Designing a minibinder against Veillonella peptide deformylase

The target is peptide deformylase from Veillonella: MAVLDIVKAGHPVLKKVAEPVDFVNKKLRQLLDDMAETMRVADGCGLAAPQVNVSQRIIVVDDGTGLQEFINPEIVKADGEQVGVEGCLSVPGYFGDVKRYQDIEVHYIDRHNKKKKLKAEGFLARIIQHEIDHLNGILFIEKVETAYKLKDENAVAMAEAEIVKEPAQA

The starting binder is: MNLIKRVLKDKKFYVESHEKLHKAKTNEDYVKFLEEFIEELKKIAKSPEDEKTIKKLEKMLEKMKKGKEPKKEIGLKGILALVR

All structures and binding effects here are inferred by computation, not observed.

Problem. Binder Lys9, in helix 1, forms a salt bridge with target Asp43. Is binding impaired by arginine in place of Lys9?

Solution. No, predicted binding is preserved. Arginine keeps the bridge and packs against Asp43, but approaches the target's positive Arg40, perhaps cancelling any gain. Lysine stays.

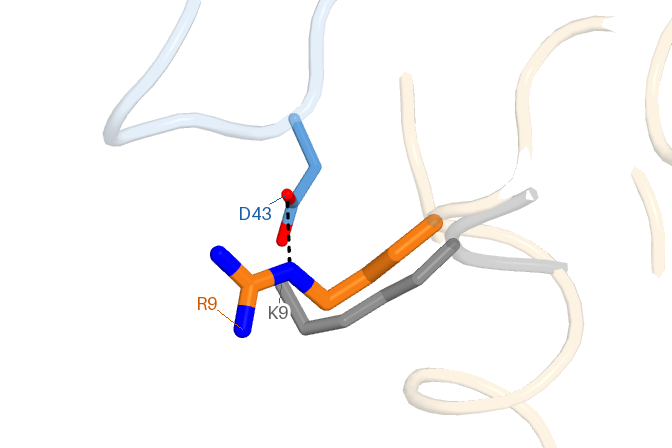
Arginine in place of Lys9 beside target Asp43, with the old side chain gray, the new orange and the target blue. These views use one predicted model apiece and draw its polar contacts as dashes; the discussion ignores those that don't recur across predictions.

Problem. Binder Glu39, in helix 3, has no lasting target contact. Is lysine in place of Glu39 positive, negative or null for affinity?

Solution. Strongly negative, the prediction says, and glutamate stays. No reliable bound arrangement emerges. Contacts cannot explain this, though reversing the charge might disturb the binder's fold.

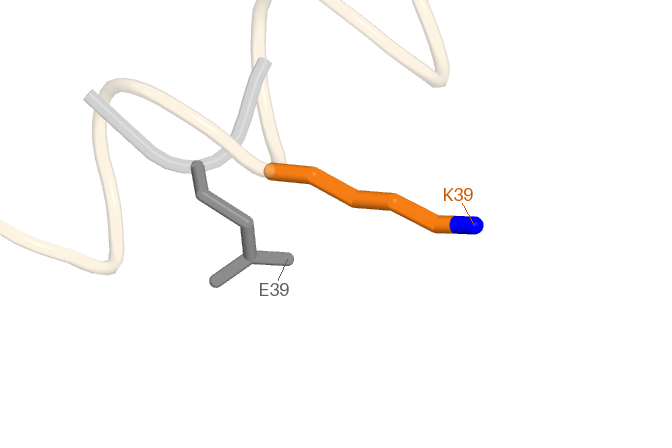
Lysine in place of Glu39, with no target residue near enough to draw.

Problem. In binder helix 5, Gly78 grazes target Phe95 and Leu150, while Leu80 rests on target Val85. Would alanine in place of Gly78, with methionine in place of Leu80, make the binder better?

Solution. Probably, yes, and both replacements are carried forward. Ala78 packs against target Phe95, while Met80 only brushes target Val85. A methyl group plausibly suits this nonpolar surface and steadies the helix, but neither replacement can be credited alone.

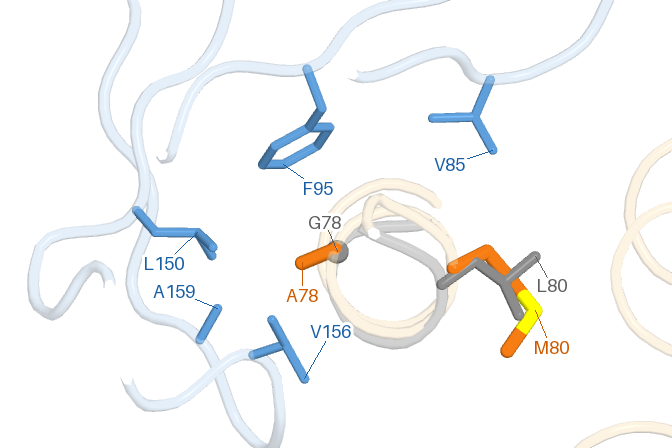
Alanine in place of Gly78 and methionine in place of Leu80, near target Val85, Phe95 and Leu150.

Problem. Binder Lys9 pairs with target Asp43, and binder Ala81 lies against target Phe95. With leucine in place of Lys9 and phenylalanine in place of Ala81, would the binder hold on more firmly?

Solution. No, far less firmly in the model, which cannot place the mutant convincingly. Leucine cannot form the salt bridge, and phenylalanine may crowd the interface; either could be responsible. Both are dropped.

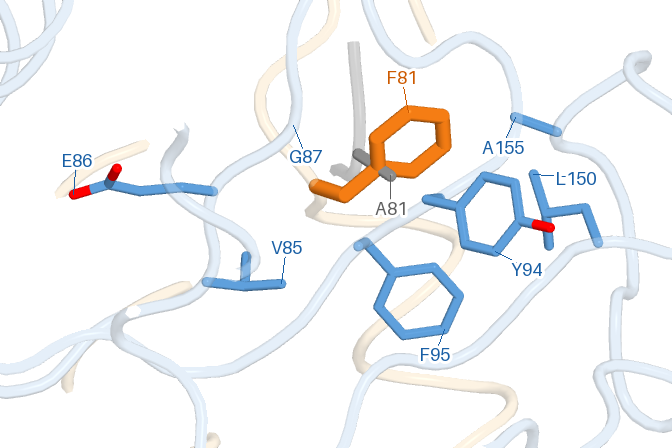
Phenylalanine in place of Ala81, near target Val85, Phe95 and Leu150.

Problem. Binder Lys12, in helix 2, leans on target Gly64. Is binding impaired by isoleucine in place of Lys12?

Solution. Yes, predicted binding is severely impaired, leaving the docking uncertain. A branched, greasy side chain may suit this acidic target loop poorly, although the small contact hardly explains so large a loss. Lysine remains.

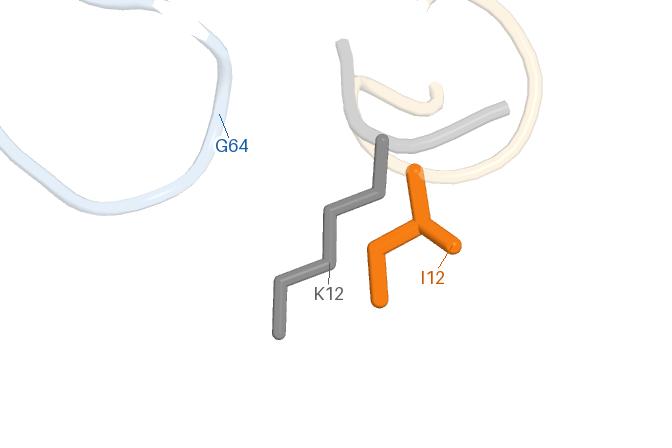
Isoleucine in place of Lys12 near target Gly64, overlaid on the earlier complex.

Problem. Binder Lys9 bridges to target Asp43, and binder Ala78 touches target Phe95. How would you rate glutamate in place of Lys9, with glycine in place of Ala78, for affinity?

Solution. Strongly negative, by computation; the mutant finds no dependable position and is discarded. Glutamate would face a like charge, and glycine surrenders the methyl contact. The starting design tolerates glycine, which casts suspicion on the charge reversal without proving it.

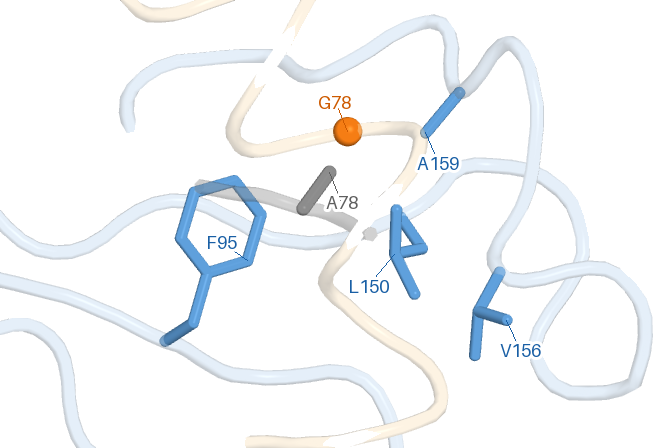
Glycine in place of Ala78 near target Phe95 and Leu150, overlaid on the earlier complex.

Problem. Binder Ile74, in helix 5, nestles against target Phe95 and Tyr148. Would arginine in place of Ile74 improve the binder?

Solution. Probably not; it looks much worse, with no credible modelled complex. These aromatic rings seem to prefer a compact hydrophobic partner to a long, charged one. Isoleucine stays.

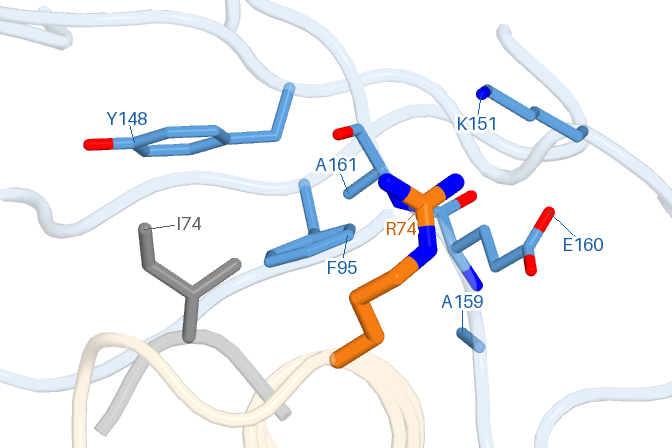
Arginine in place of Ile74 near target Phe95 and Tyr148, overlaid on the earlier complex.

Problem. Binder Ile74 and Ala78 both meet target Phe95, and Ile74 also reaches target Tyr148. Would methionine in place of Ile74, with proline in place of Ala78, tighten the grip?

Solution. No, the predicted grip is far weaker and the placement unreliable, so neither is kept. Proline lacks the backbone hydrogen a helix needs, making it a likely culprit, but the more flexible methionine may contribute.

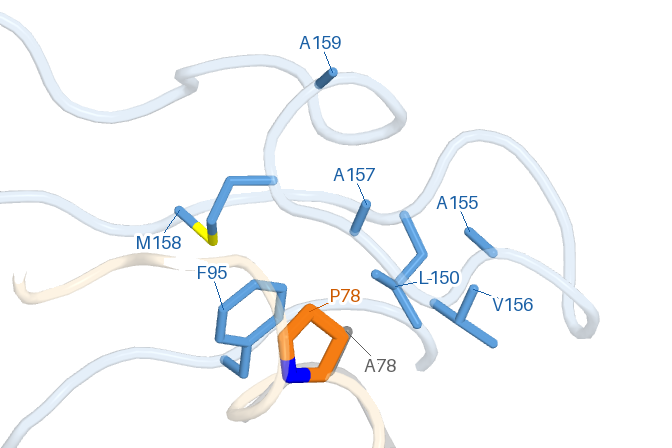
Proline in place of Ala78, near target Phe95, Leu150 and Val156.

Problem. Binder Tyr14, in helix 2, packs against target Cys45 and Phe123. Does histidine in place of Tyr14 impair binding?

Solution. Yes, greatly, according to a prediction that yields no trustworthy complex. The smaller, more polar ring probably covers this hydrophobic patch poorly. Tyrosine is retained.

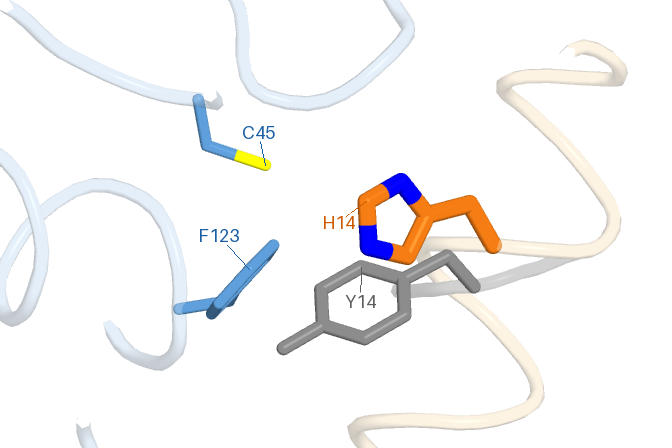
Histidine in place of Tyr14, beside target Cys45 and Phe123.

Problem. In the binder's tail, Val83 touches target Glu86. Binder Arg84 hydrogen-bonds to target Cys45, Gly46 and Gln51, packs against target Gly87, Cys88 and His130, and forms a salt bridge with target Glu131. Rate aspartate in place of both Val83 and Arg84 for affinity.

Solution. Heavily negative, most likely; no convincing complex is predicted, and both are rejected. The aspartates would bring negative charge toward the target's glutamates while sacrificing arginine's reach. Their separate effects are unknown.

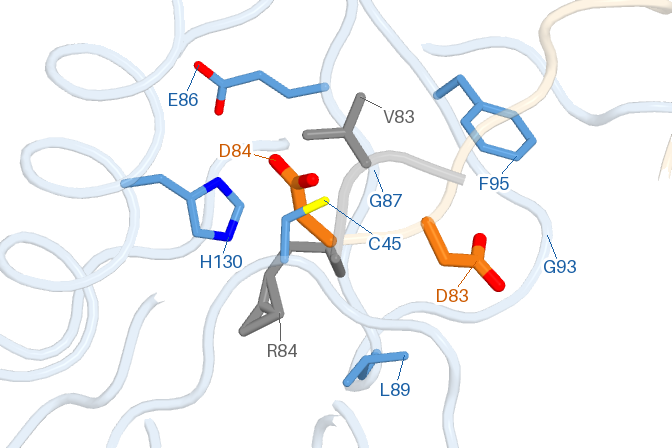
Aspartate in place of Val83 and Arg84, near target Cys45, Glu86 and His130.

Problem. Binder Lys11, in helix 2, hydrogen-bonds to the backbone of target Gly44, touches target Gly64 and pairs with target Asp62. Would leucine in place of Lys11 be an improvement?

Solution. Probably not; the prediction is far worse, with no settled binding position. Leucine's side chain offers neither a hydrogen bond nor a charge, which likely explains the loss. Lysine stays.

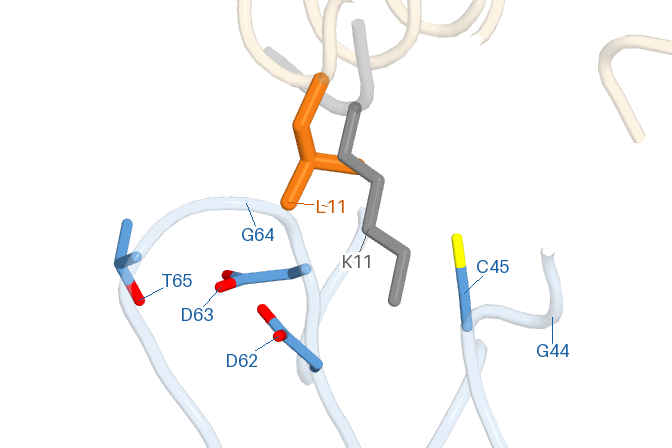
Leucine in place of Lys11 near target Gly44, Asp62 and Gly64, overlaid on the earlier complex.

Problem. Binder Gly75, in helix 5, makes no regular contact with the target. With threonine in place of Gly75, would the binder hold on more firmly?

Solution. Yes, more firmly in the model, and this mutant becomes the best design so far. Threonine just grazes target Ile163, and some packing elsewhere disappears, so contacts explain little. Replacing glycine may stiffen the helix.

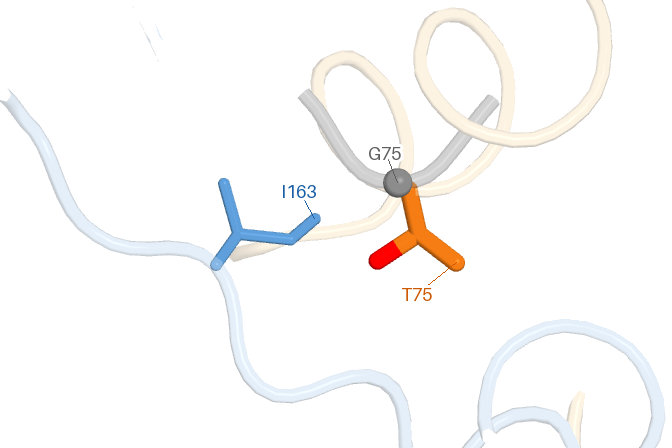
Threonine in place of Gly75, near target Ile163.

Problem. Binder His22, in helix 2, packs against target Gly84 and Val85 and hydrogen-bonds to the latter's backbone. Is binding impaired by asparagine in place of His22?

Solution. Not at all; predicted binding is enhanced, and asparagine is carried forward. It keeps the hydrogen bond and the Gly84 contact, while binder His18 shifts its packing onto target Val85 and binder Glu19 regains target Phe123. The smaller side chain may let the helix settle closer.

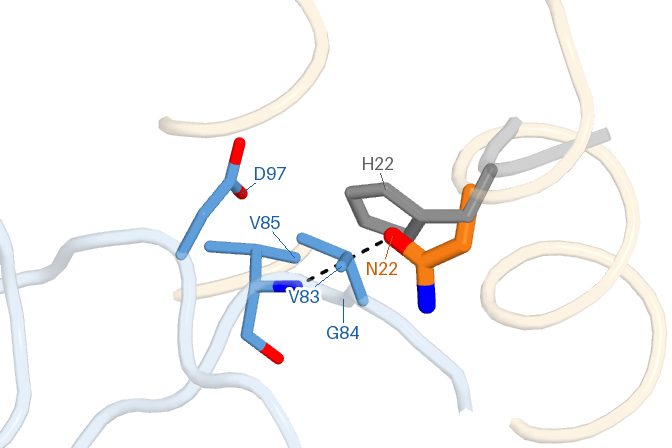
Asparagine in place of His22, beside target Val83, Gly84 and Val85.

Problem. Binder Leu76, in helix 5, has no persistent target contact. Is histidine in place of Leu76 positive, negative or null for affinity?

Solution. Strongly negative, as computed, so leucine remains. Histidine makes no lasting contact either, yet binder Lys5 and Leu82 lose target Glu153, and binder Arg84 loses its backbone bond to target Cys45. Leucine may support the fold that positions them.

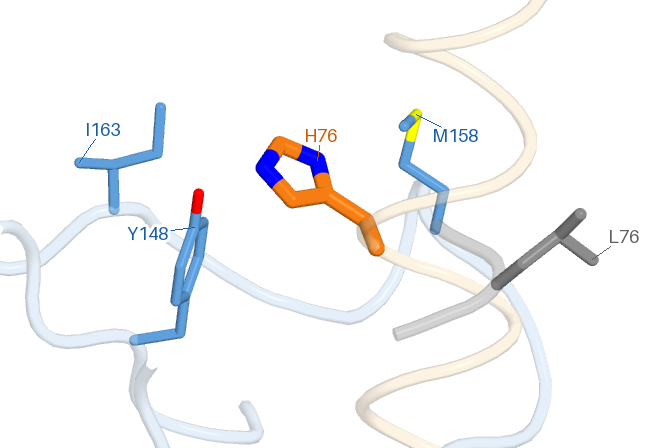
Histidine in place of Leu76 near target Tyr148, Met158 and Ile163, with the old binder overlaid on the new complex.

Problem. In the best design so far, Lys9 still pairs with target Asp43. Would arginine in place of Lys9 make this binder better?

Solution. Probably not; predicted binding looks unchanged, and lysine stays. Arginine again keeps the bridge but nears target Arg40. Either positive side chain seems adequate.

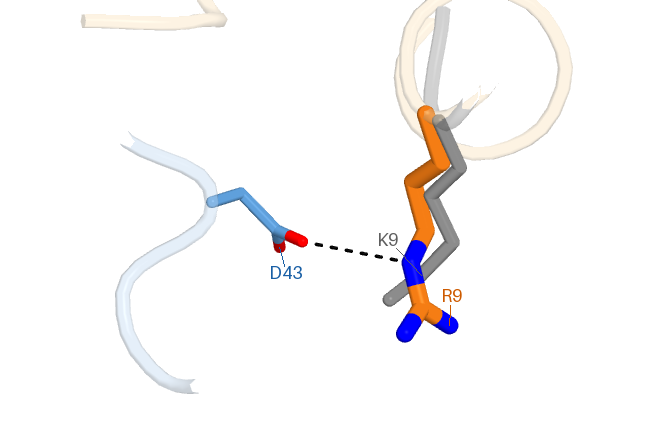
Arginine in place of Lys9, beside target Asp43.

Problem. Binder Val15, in helix 2, rests against target Asp63 and Phe123. Would glutamate in place of Val15 give a firmer hold?

Solution. No, the modelled hold is much weaker, and valine is kept. Glutamate still touches target Phe123 but brings its charge close to target Asp63, so repulsion is the likely cause.

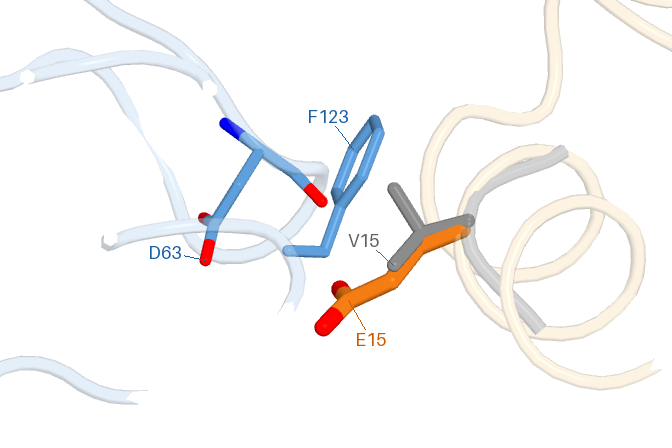
Glutamate in place of Val15, beside target Asp63 and Phe123.

The best design overall carries Asn22, Thr75, Ala78 and Met80 and is predicted to bind far better than the start: MNLIKRVLKDKKFYVESHEKLNKAKTNEDYVKFLEEFIEELKKIAKSPEDEKTIKKLEKMLEKMKKGKEPKKEITLKAIMALVR

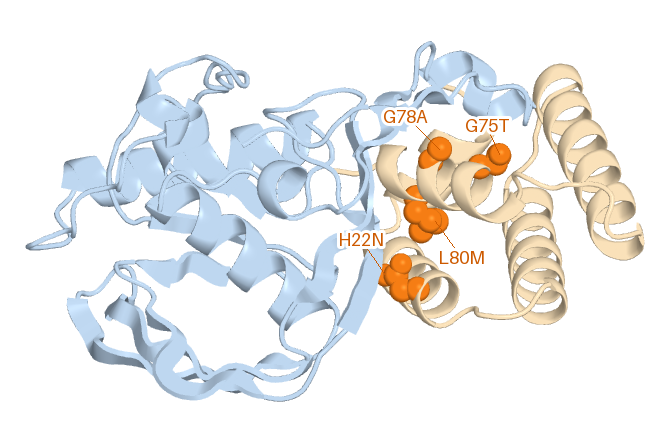
The final complex, target pale blue and binder pale orange, with changed side chains as orange spheres.

What does this target want? Along binder helix 2, the predictions favor aromatic Tyr14 and uncharged Val15 against target Phe123, with compact, polar Asn22 bonding to the backbone of target Val85. Along helix 5, they favor hydrophobic Ile74 and small Ala78 and Ala81 around target Phe95, although the alanines are never tested alone.

They also favor positive side chains facing the target's acids: binder Lys9 at Asp43, Lys11 near Asp62, Lys77 at Asp97 and Arg84 at Glu153. They discourage negative charge beside those acidic loops, a charged residue at binder position 74 and, tentatively, proline within helix 5. Even binder positions with little direct contact matter, with Glu39, Thr75 and Leu76 preferred, possibly because they hold the interface in shape.